# Reshaping a minibinder against a primase C-terminal 1 domain-containing protein

Target, a primase C-terminal 1 domain-containing protein: MQRGGEGRLMFDDRPDFRPNLTPREIFQLGSFGGTYWRPIYSSVLSMELSDQHLEFEEWWEGIPSSFLTSEVYDKSVNRFGVKSGTSLEMWESKGWISSEDPYGWVQWYCRFFSGRRGPDDDRQIKRWKSFAGERGRFRSQLIKKVIAREAGFDDDSVSPVIRQSLQHWGYRLTESDFDKAALRLWEKSF

Starting minibinder: MKKELTKEEVKELAEKLKKLLKRLAKKHNNEKLIKLVDILLKEVDKVGGQDDFQEAMFNFQEVIVSAEELEEFFDDDFVDEMVDIADGL

Here is the predicted structure of the unmutated complex.
């Protein structure tokens, strides 16, 4: 993995997957109210899981355990100060959690980032593209709201729930991404 | 955008969200979409304050990208209105 221009992460074998936050950065910035790696019961594996963050232990150096394994959700941990949803039971009941990654997309991303490749990669990258990709629904909506509010691309008061969600998907809006998309929208309307 | 929402403002936004979801289900009349909307409406009924509302909106965003077989029903107008509601508009 290499970091390309504008902070994008580059995976030579999957050029269509371009997050701009590493797994470390997702947690260092404050995500999931600090609870992502908490002990869980996995219904897809029918077992208790704990300490799964230790698979990547060196990545978390300097990050407090309250940002990683807290059993109590604290929205003040979140970069944007909003409460995000993490109903693992609902995702499991809908079959959206793979037994390969019982903690969800971020666990998949950690393993992909470390070099794992597997049959679920196409699905997980498609989900990322749909949410946070260059034409992803929620990246696009964030940009539209920033334009409509006449705000800066980095004005955290504009759509903080979307910004927190995008961060959980390994993406934050950059000036370059905003300018490129804003130009495309202006050209389309003329 | 307001930094804090009153419980009355949250109630009004929750009602806007319920109306949006009901319109979506009625517009497409698709059995799987109707079942999903019924689940989402139950989640909206649990909203009592700003934190519950923010959590619900986050979950809805995740549902939209995860329910791949229903992707065609979540058009740009629906997503735009949902995001406005999430922003307290």
């Amino acid at each position: 993995m290499q970091r390309g221009g504008e902070g994008r992460l580059m995976f030579d074998d999957r050029p269509d997957f371009r997050p701009n936050l590493t797994p470390r950065e997702i947690f260092q910035l404050g995500s999931f109210g600090g609870t992502y790696w908490r002990p869980i019961y996995s219904s897809v594996l029918s077992m208790e899981l704990s300490d799964q963050h230790l698979e990547f232990e060196e990545w978390w150096e300097g990050i407090p355990s309250s940002f990683l394994t807290s059993e109590v959700y604290d929205k003040s941990v979140n970069r944007f100060g909003v409460k995000s949803g993490t109903s693992l039971e609902m995702w499991e009941s809908k079959g959206w959690i793979s037994s390969e990654d019982p903690y969800g997309w971020v666990q998949w991303y950690c393993r992909f980032f470390s070099g794992r490749r597997g049959p679920d990669d196409d699905r997980q990258i498609k989900r990322w593209k749909s949410f946070a990709g260059e034409r992803g629904r929620f990246r696009s909506q964030l940009i539209k709201k920033v334009i409509a509010r006449e705000a800066g691309f980095d004005d955290d008061s504009v759509s903080p729930v979307i910004r927190q969600s995008l961060q959980h998907w390994g993406y934050r809006l950059t000036e370059s991404d905003f300018d490129k998309a804003a130009l495309r929208l202006w050209e389309k309307s003329f | 955008m307001k930094k804090e929402l009153t419980k009355e403002e949250v109630k009004e936004l929750a009602e806007k969200l319920k109306k949006l979801l009901k319109r979506l289900a009625k517009k497409h009349n698709n059995e799987k979409l109707i079942k999903l909307v019924d689940i989402l409406l139950k989640e909206v009924d649990k909203v009592g304050g700003q934190d519950d509302f923010q959590e619900a909106m986050f979950n809805f965003q995740e549902v939209i990208v995860s329910a791949e077989e229903l992707e065609e029903f979540f058009d740009d107008d629906f997503v735009d209105e949902m995001v406005d509601i999430a922003d307290g508009l």

All structures here, and every verdict on whether binding rose, fell or held, were computed rather than measured.

## Helix 3 and its surroundings

The first mutant was Q54D+E68F. Binder Gln54 lay against target Val82 and hydrogen-bonded to the Lys83 backbone, while binder Glu68 grazed target Arg123, Lys126 and Arg127. The modelled interface deteriorated sharply, and the starting design stayed. Phe68 rested on target Lys126 and Arg127, but Asp54 lost the backbone bond, and binder Asp51 stopped packing against target Lys75 and Lys83. Shortening residue 54 or removing an acid beside basic residues could each have been costly.

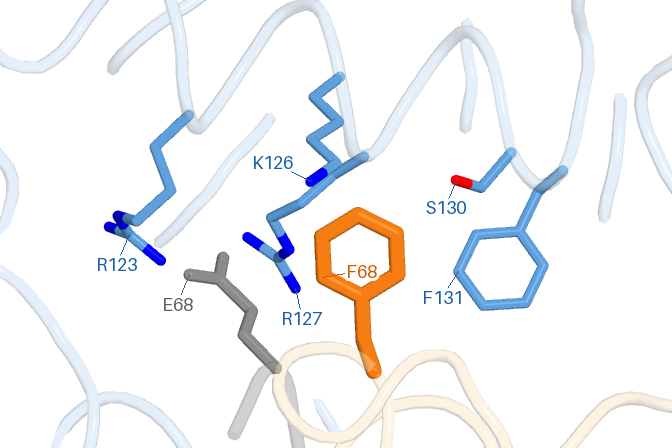
E68F near target Arg123, Lys126 and Arg127, with the old side chain gray, the new one orange and target residues blue. These views use one predicted model apiece and draw its polar contacts as dashes; the text goes by what most predictions agree on, which may be fewer bonds.

In K2R+S66N, binder Lys2 had no stable partner, whereas binder Ser66 sat against target Trp91 and Trp96 and hydrogen-bonded to Arg127. The modelled interface deteriorated badly. This mutant could not be placed reliably on the target, leaving no contacts to interpret, and it was dropped.

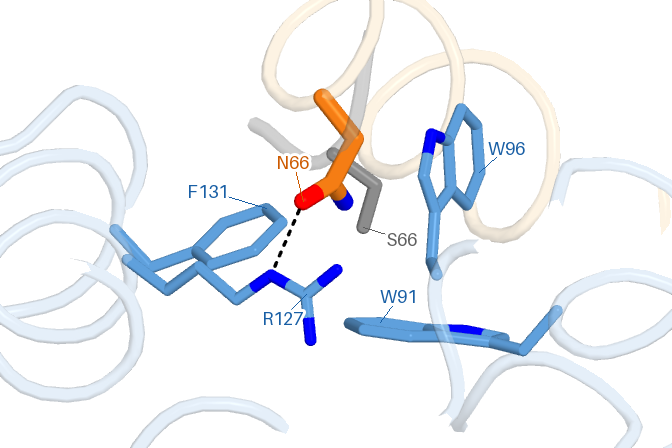
S66N with target Trp91, Trp96, Arg127 and Phe131.

## Helix 5 and the Lys145 patch

D84N changed binder Asp84, which formed a salt bridge with target Lys145. The modelled interface improved, making this the best design so far. Asn84 hydrogen-bonded to the same lysine, and binder Ser66 gained a backbone hydrogen bond to target Trp96. With binder Asp80 and Asp87 nearby, a neutral amide may have eased repulsion along the helix while keeping the contact.

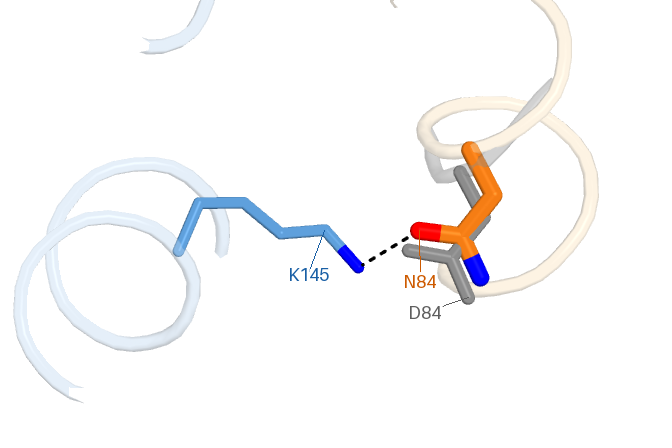
D84N beside target Lys145.

I64V+D80L altered two light contacts: binder Ile64 brushed target Arg137 and Phe138, and binder Asp80 brushed target Gln141 and Lys145. A large deterioration of the modelled interface followed, and neither edit was kept. No dependable binding arrangement emerged, and the faint original contacts did not explain why.

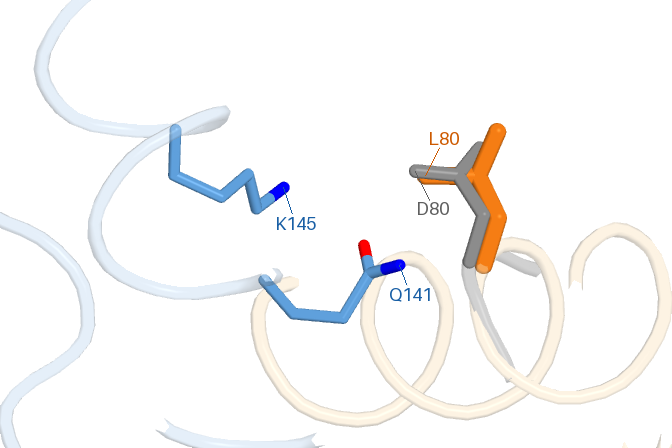
D80L with target Gln141 and Lys145.

Next came V83T+A86E. Binder Val83 nestled among target Phe138, Gln141, Lys145 and Ile162, while binder Ala86 had no consistent contact. The modelled interface deteriorated severely, and the mutant, whose position on the target was uncertain, was discarded. A hydroxyl may be poorly accommodated beside target Phe138 and Ile162, though the new glutamate could also have contributed.

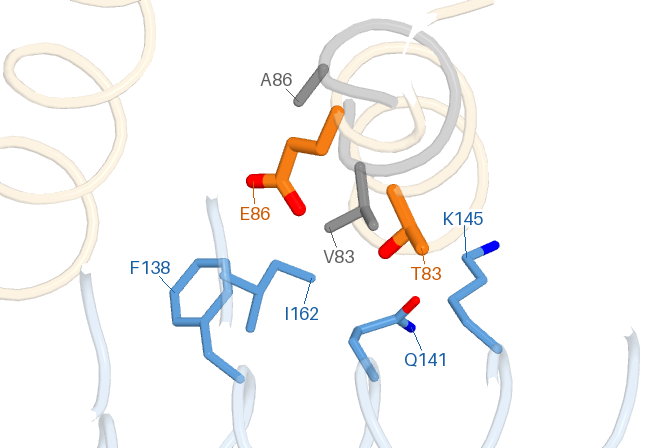
V83T+A86E overlaid on the earlier design, with target Phe138, Gln141, Lys145 and Ile162.

## The rim, the tryptophans and the Lys83 loop

K2I+I39V involved binder Lys2, which skimmed target Phe80, and binder Ile39, which skimmed target Met90 and Lys94. The modelled interface deteriorated greatly, so D84N remained the only retained edit. Ile2 settled against target Val82 and Pro160, and Val39 stayed marginal. Binder Gln54 lost its hold on target Val82 and the Lys83 backbone, suggesting that Ile2 may have displaced a more useful contact.

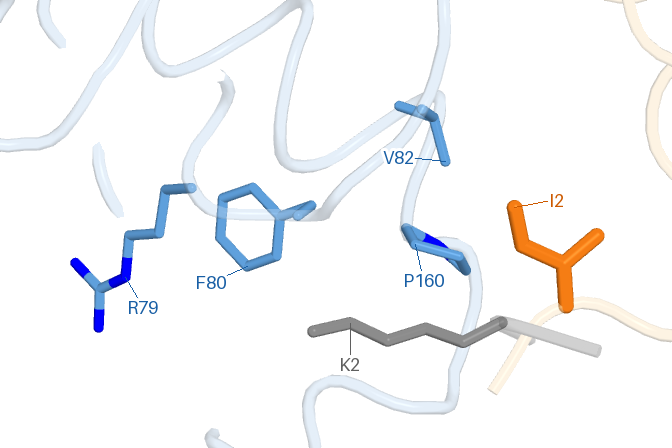
K2I near target Phe80, Val82 and Pro160.

S66N was then tried alone. Binder Ser66 leaned on target Trp96, bonded to it through the backbone, and hydrogen-bonded to Arg127. Here the modelled interface deteriorated steeply, and serine was retained. Asn66 made the same contacts, and binder Glu71 even gained a salt bridge to target Arg137, so the contacts did not explain the loss. The site may simply favor a smaller side chain.

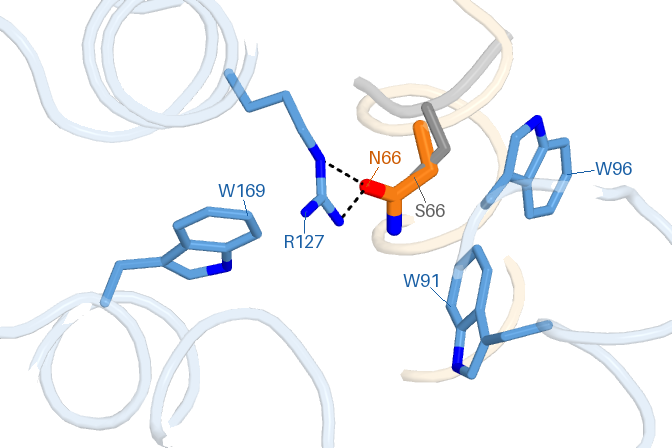
S66N among target Trp91, Trp96, Arg127 and Trp169.

F58M replaced binder Phe58, whose ring lay against target Ser84 and Ser165. The modelled interface deteriorated, and the edit was rejected. Met58 reached instead toward target Phe138, Val161 and Ile162, while binder Asp51, Gln54 and Gln61 lost packing against target Lys75, Val82 and Phe131, respectively. A flat ring may seat this helix better than a flexible chain.

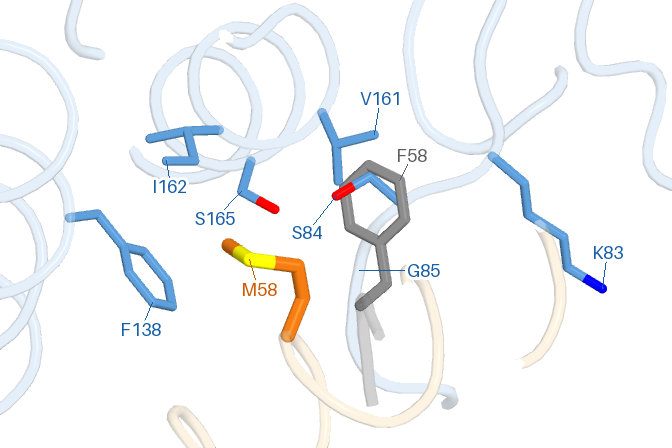
F58M with target Ser84, Phe138, Val161, Ile162 and Ser165.

I39D+I64T put polar residues at binder Ile39, which just reached target Met90 and Lys94, and binder Ile64, which just reached target Arg137 and Phe138. With both edits the modelled interface improved, giving a new best design so far. Asp39 formed a salt bridge with target Lys94, and the Thr64 backbone hydrogen-bonded to target Arg137. Binder Leu36 also met target Trp96, and binder Ser66 bonded to target Trp91. Polar groups plausibly suited these basic neighbors, although the two edits' shares could not be separated.

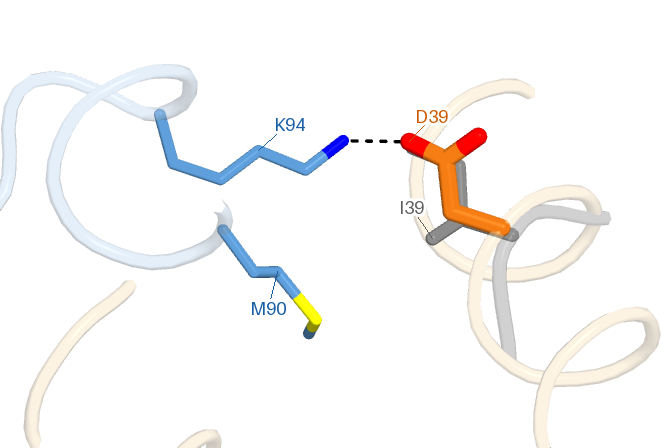
I39D near target Met90 and Lys94.

In D51Y+A67T, binder Asp51 had touched target Lys75 and Lys83, forming a salt bridge with Lys75, and binder Ala67 had rested on target Trp96. The modelled interface deteriorated markedly, and both edits were dropped. Thr67 still met target Trp96, but Tyr51 only leaned on target Lys75, and binder Leu36, Asp39 and Gln54 lost packing. Losing the charge pair was a plausible cause, as was extra bulk beside the tryptophan.

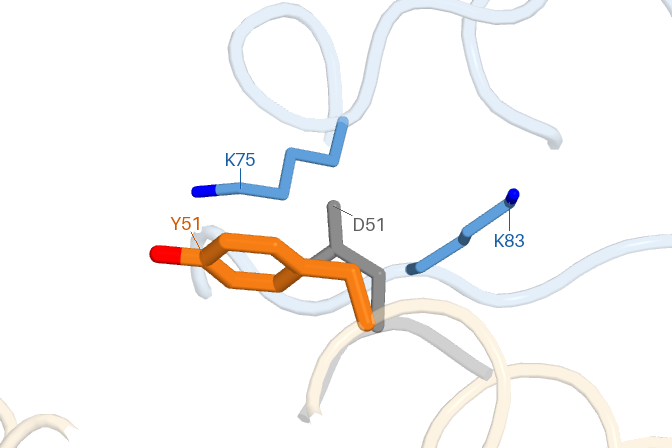
D51Y with target Lys75 and Lys83.

## Along the face of helix 3

Q54Y+F58H changed binder Gln54, which touched target Val82 and Lys83 and bonded to the latter's backbone, and binder Phe58, which now spanned target Ser84, Gly85, Gln164, Ser165 and His168. The modelled interface was essentially unchanged, so the best design so far stood. Tyr54 lay against target Val82 and Val161, perhaps offsetting the lost hydrogen bond. His58 still covered target Ser84, Gly85 and Ser165, consistent with a preference for a ring.

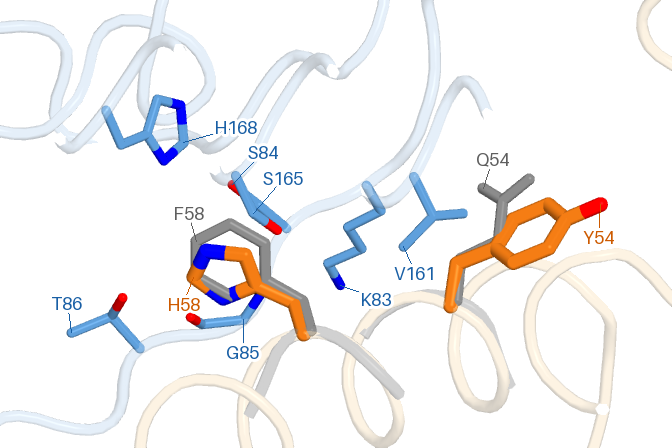
Q54Y+F58H with target Lys83, Ser84, Gly85, Val161 and Ser165.

E62W+S66N enlarged two central residues. Binder Glu62 touched target Trp91 and hydrogen-bonded to Trp169, while binder Ser66 bonded to target Trp91, Trp96 and Arg127. The result was a far poorer modelled interface, and the mutant was set aside. Trp62 added contact with target Phe131 but lost the Trp169 bond, and Asn66 lost the bonds to target Trp91 and Trp96. Since S66N had been damaging alone, Trp62 could not be judged separately.

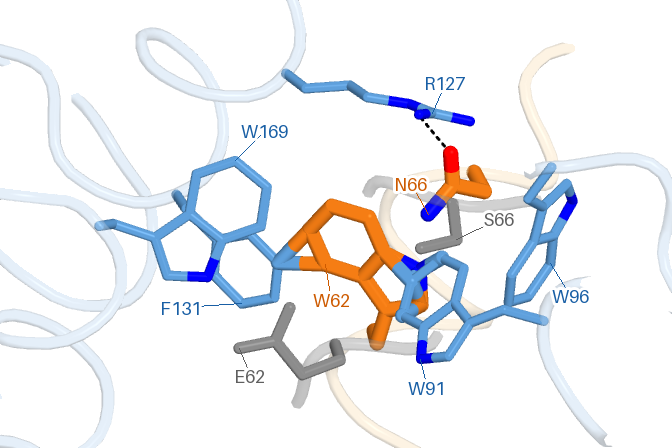
E62W+S66N among target Trp91, Trp96, Arg127, Phe131 and Trp169.

F58Q+N59V+V83H replaced three binder residues: Phe58, on target Ser84, Ser165 and their neighbors; Asn59, which bonded to target Gly85 and Thr86 and touched Trp91; and Val83, beside target Phe138 and Ile162. The modelled interface deteriorated heavily, and no edit was retained. Gln58 hydrogen-bonded to target Ser84 and Ser165, Val59 met target Thr86 and Met90, and His83 lost touch with target Phe138. The new bonds may have been poor compensation for lost nonpolar packing.

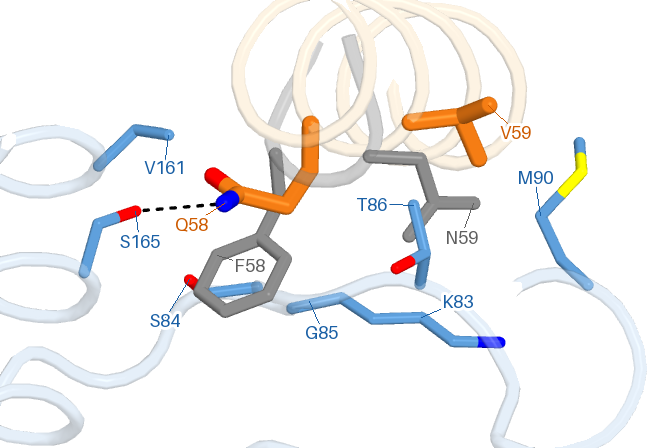
F58Q+N59V with target Ser84, Gly85, Thr86, Met90 and Ser165.

F58H+Q61I+N84D revisited binder Phe58, with the same partners, and binder Asn84, hydrogen-bonded to target Lys145. It also changed binder Gln61, which touched target Phe131 and Phe138 and bonded to Ser165. Again the modelled interface deteriorated sharply, and all three edits were discarded. His58 bonded to target Gly85 and Ser165, Ile61 kept both phenylalanine contacts, and Asp84 restored the salt bridge. Undoing the helpful D84N edit probably contributed, though it was not isolated here.

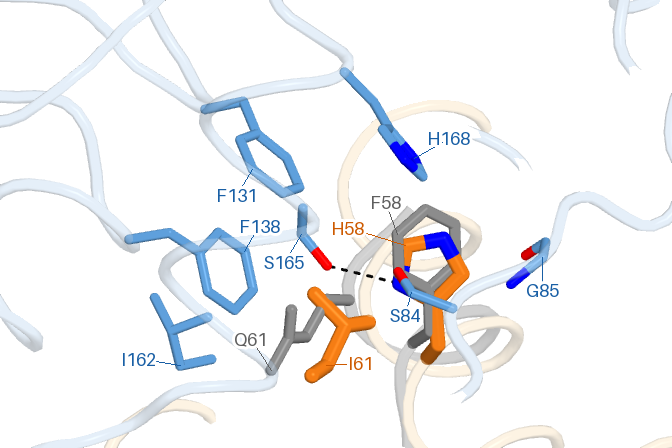
F58H+Q61I with target Ser84, Gly85, Phe131, Phe138 and Ser165.

N59I+Q61I removed two binder amides: Asn59, bonded to target Gly85 and Thr86, and Gln61, bonded to target Ser165 beside Phe131 and Phe138. The modelled interface improved, and this became the best design so far. Ile59 lay against target Trp91, while Ile61 touched target Phe131, Phe138 and Ile162. Burying hydrocarbon against these nonpolar residues apparently outweighed the lost hydrogen bonds, though only the pair could be credited.

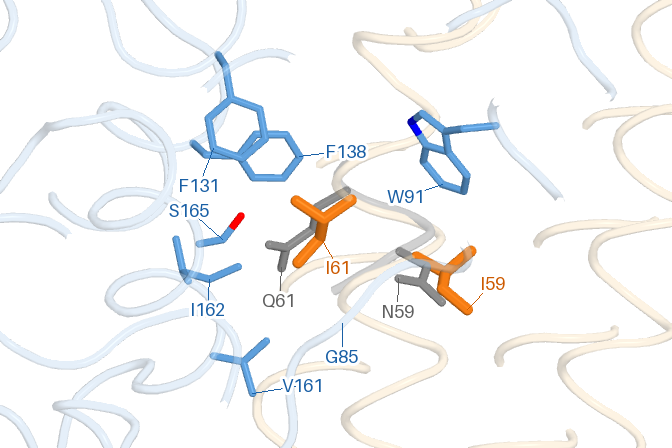
N59I+Q61I with target Trp91, Phe131, Phe138 and Ile162.

E62H+D76E+V79I changed binder Glu62, which touched target Trp91 and bonded to Trp169; binder Asp76, which had no regular partner; and binder Val79, which sat against target Arg137 and Phe138. Together they improved the modelled interface and were kept. His62 preserved the Trp169 bond while adding contact with target Phe131 and Ser165. Ile79 extended to target Gln141, and Glu76 grazed target Lys144. Fuller packing without sacrificing the hydrogen bond was a likely reason, but no edit was tested alone.

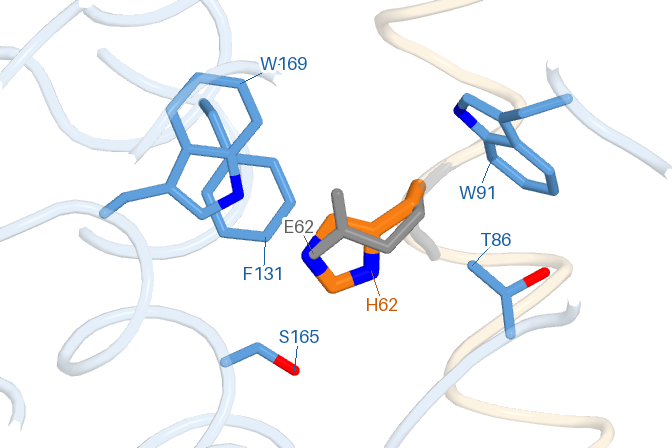
E62H among target Trp91, Phe131, Ser165 and Trp169.

## What this target wants from a binder

That mutant was the overall best, carrying I39D+N59I+Q61I+E62H+I64T+D76E+V79I+D84N. Its modelled interface was confidently predicted and greatly improved over the start.

Final minibinder: MKKELTKEEVKELAEKLKKLLKRLAKKHNNEKLIKLVDDLLKEVDKVGGQDDFQEAMFIFIHVTVSAEELEEFFDEDFIDEMVNIADGL

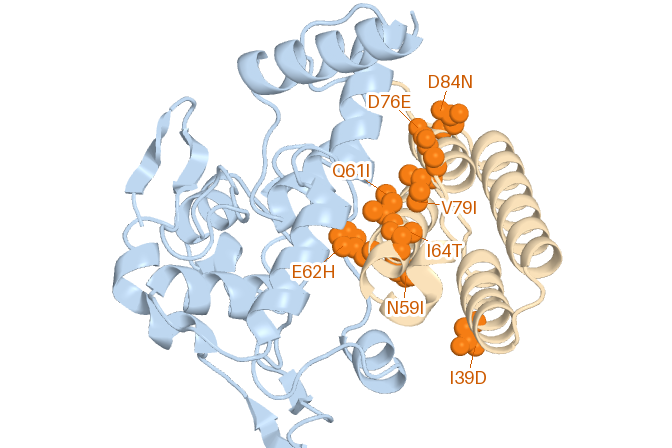
The final complex, with the target pale blue, the binder pale orange and side chains that differ from the start as orange spheres.

The predictions favored a largely nonpolar core on binder helices 3 and 5. It comprised a ring at 58 against target Ser84 and Ser165, isoleucines at 59 and 61 against target Trp91, Phe131 and Phe138, and Ile79 and Val83 against target Phe138. Within this core, the favored polar residues were binder His62, bonding to target Trp169, and the small binder Ser66, bonding to target Trp91, Trp96 and Arg127.

Around the rim, the predictions favored acids at binder positions 39, 51 and 68, facing target Lys94, Lys75 and Arg123, along with binder Gln54 at the target's Lys83 backbone and binder Thr64 near target Arg137. Beside target Lys145, they preferred neutral asparagine at binder position 84 to another acid.

The clearest binder residues to avoid were Asn66 and Met58, each unfavorable on its own. Polar replacements for binder Val83, and removal of the acids at 51, 68 or 80, also fared poorly in the predictions, though always alongside other edits.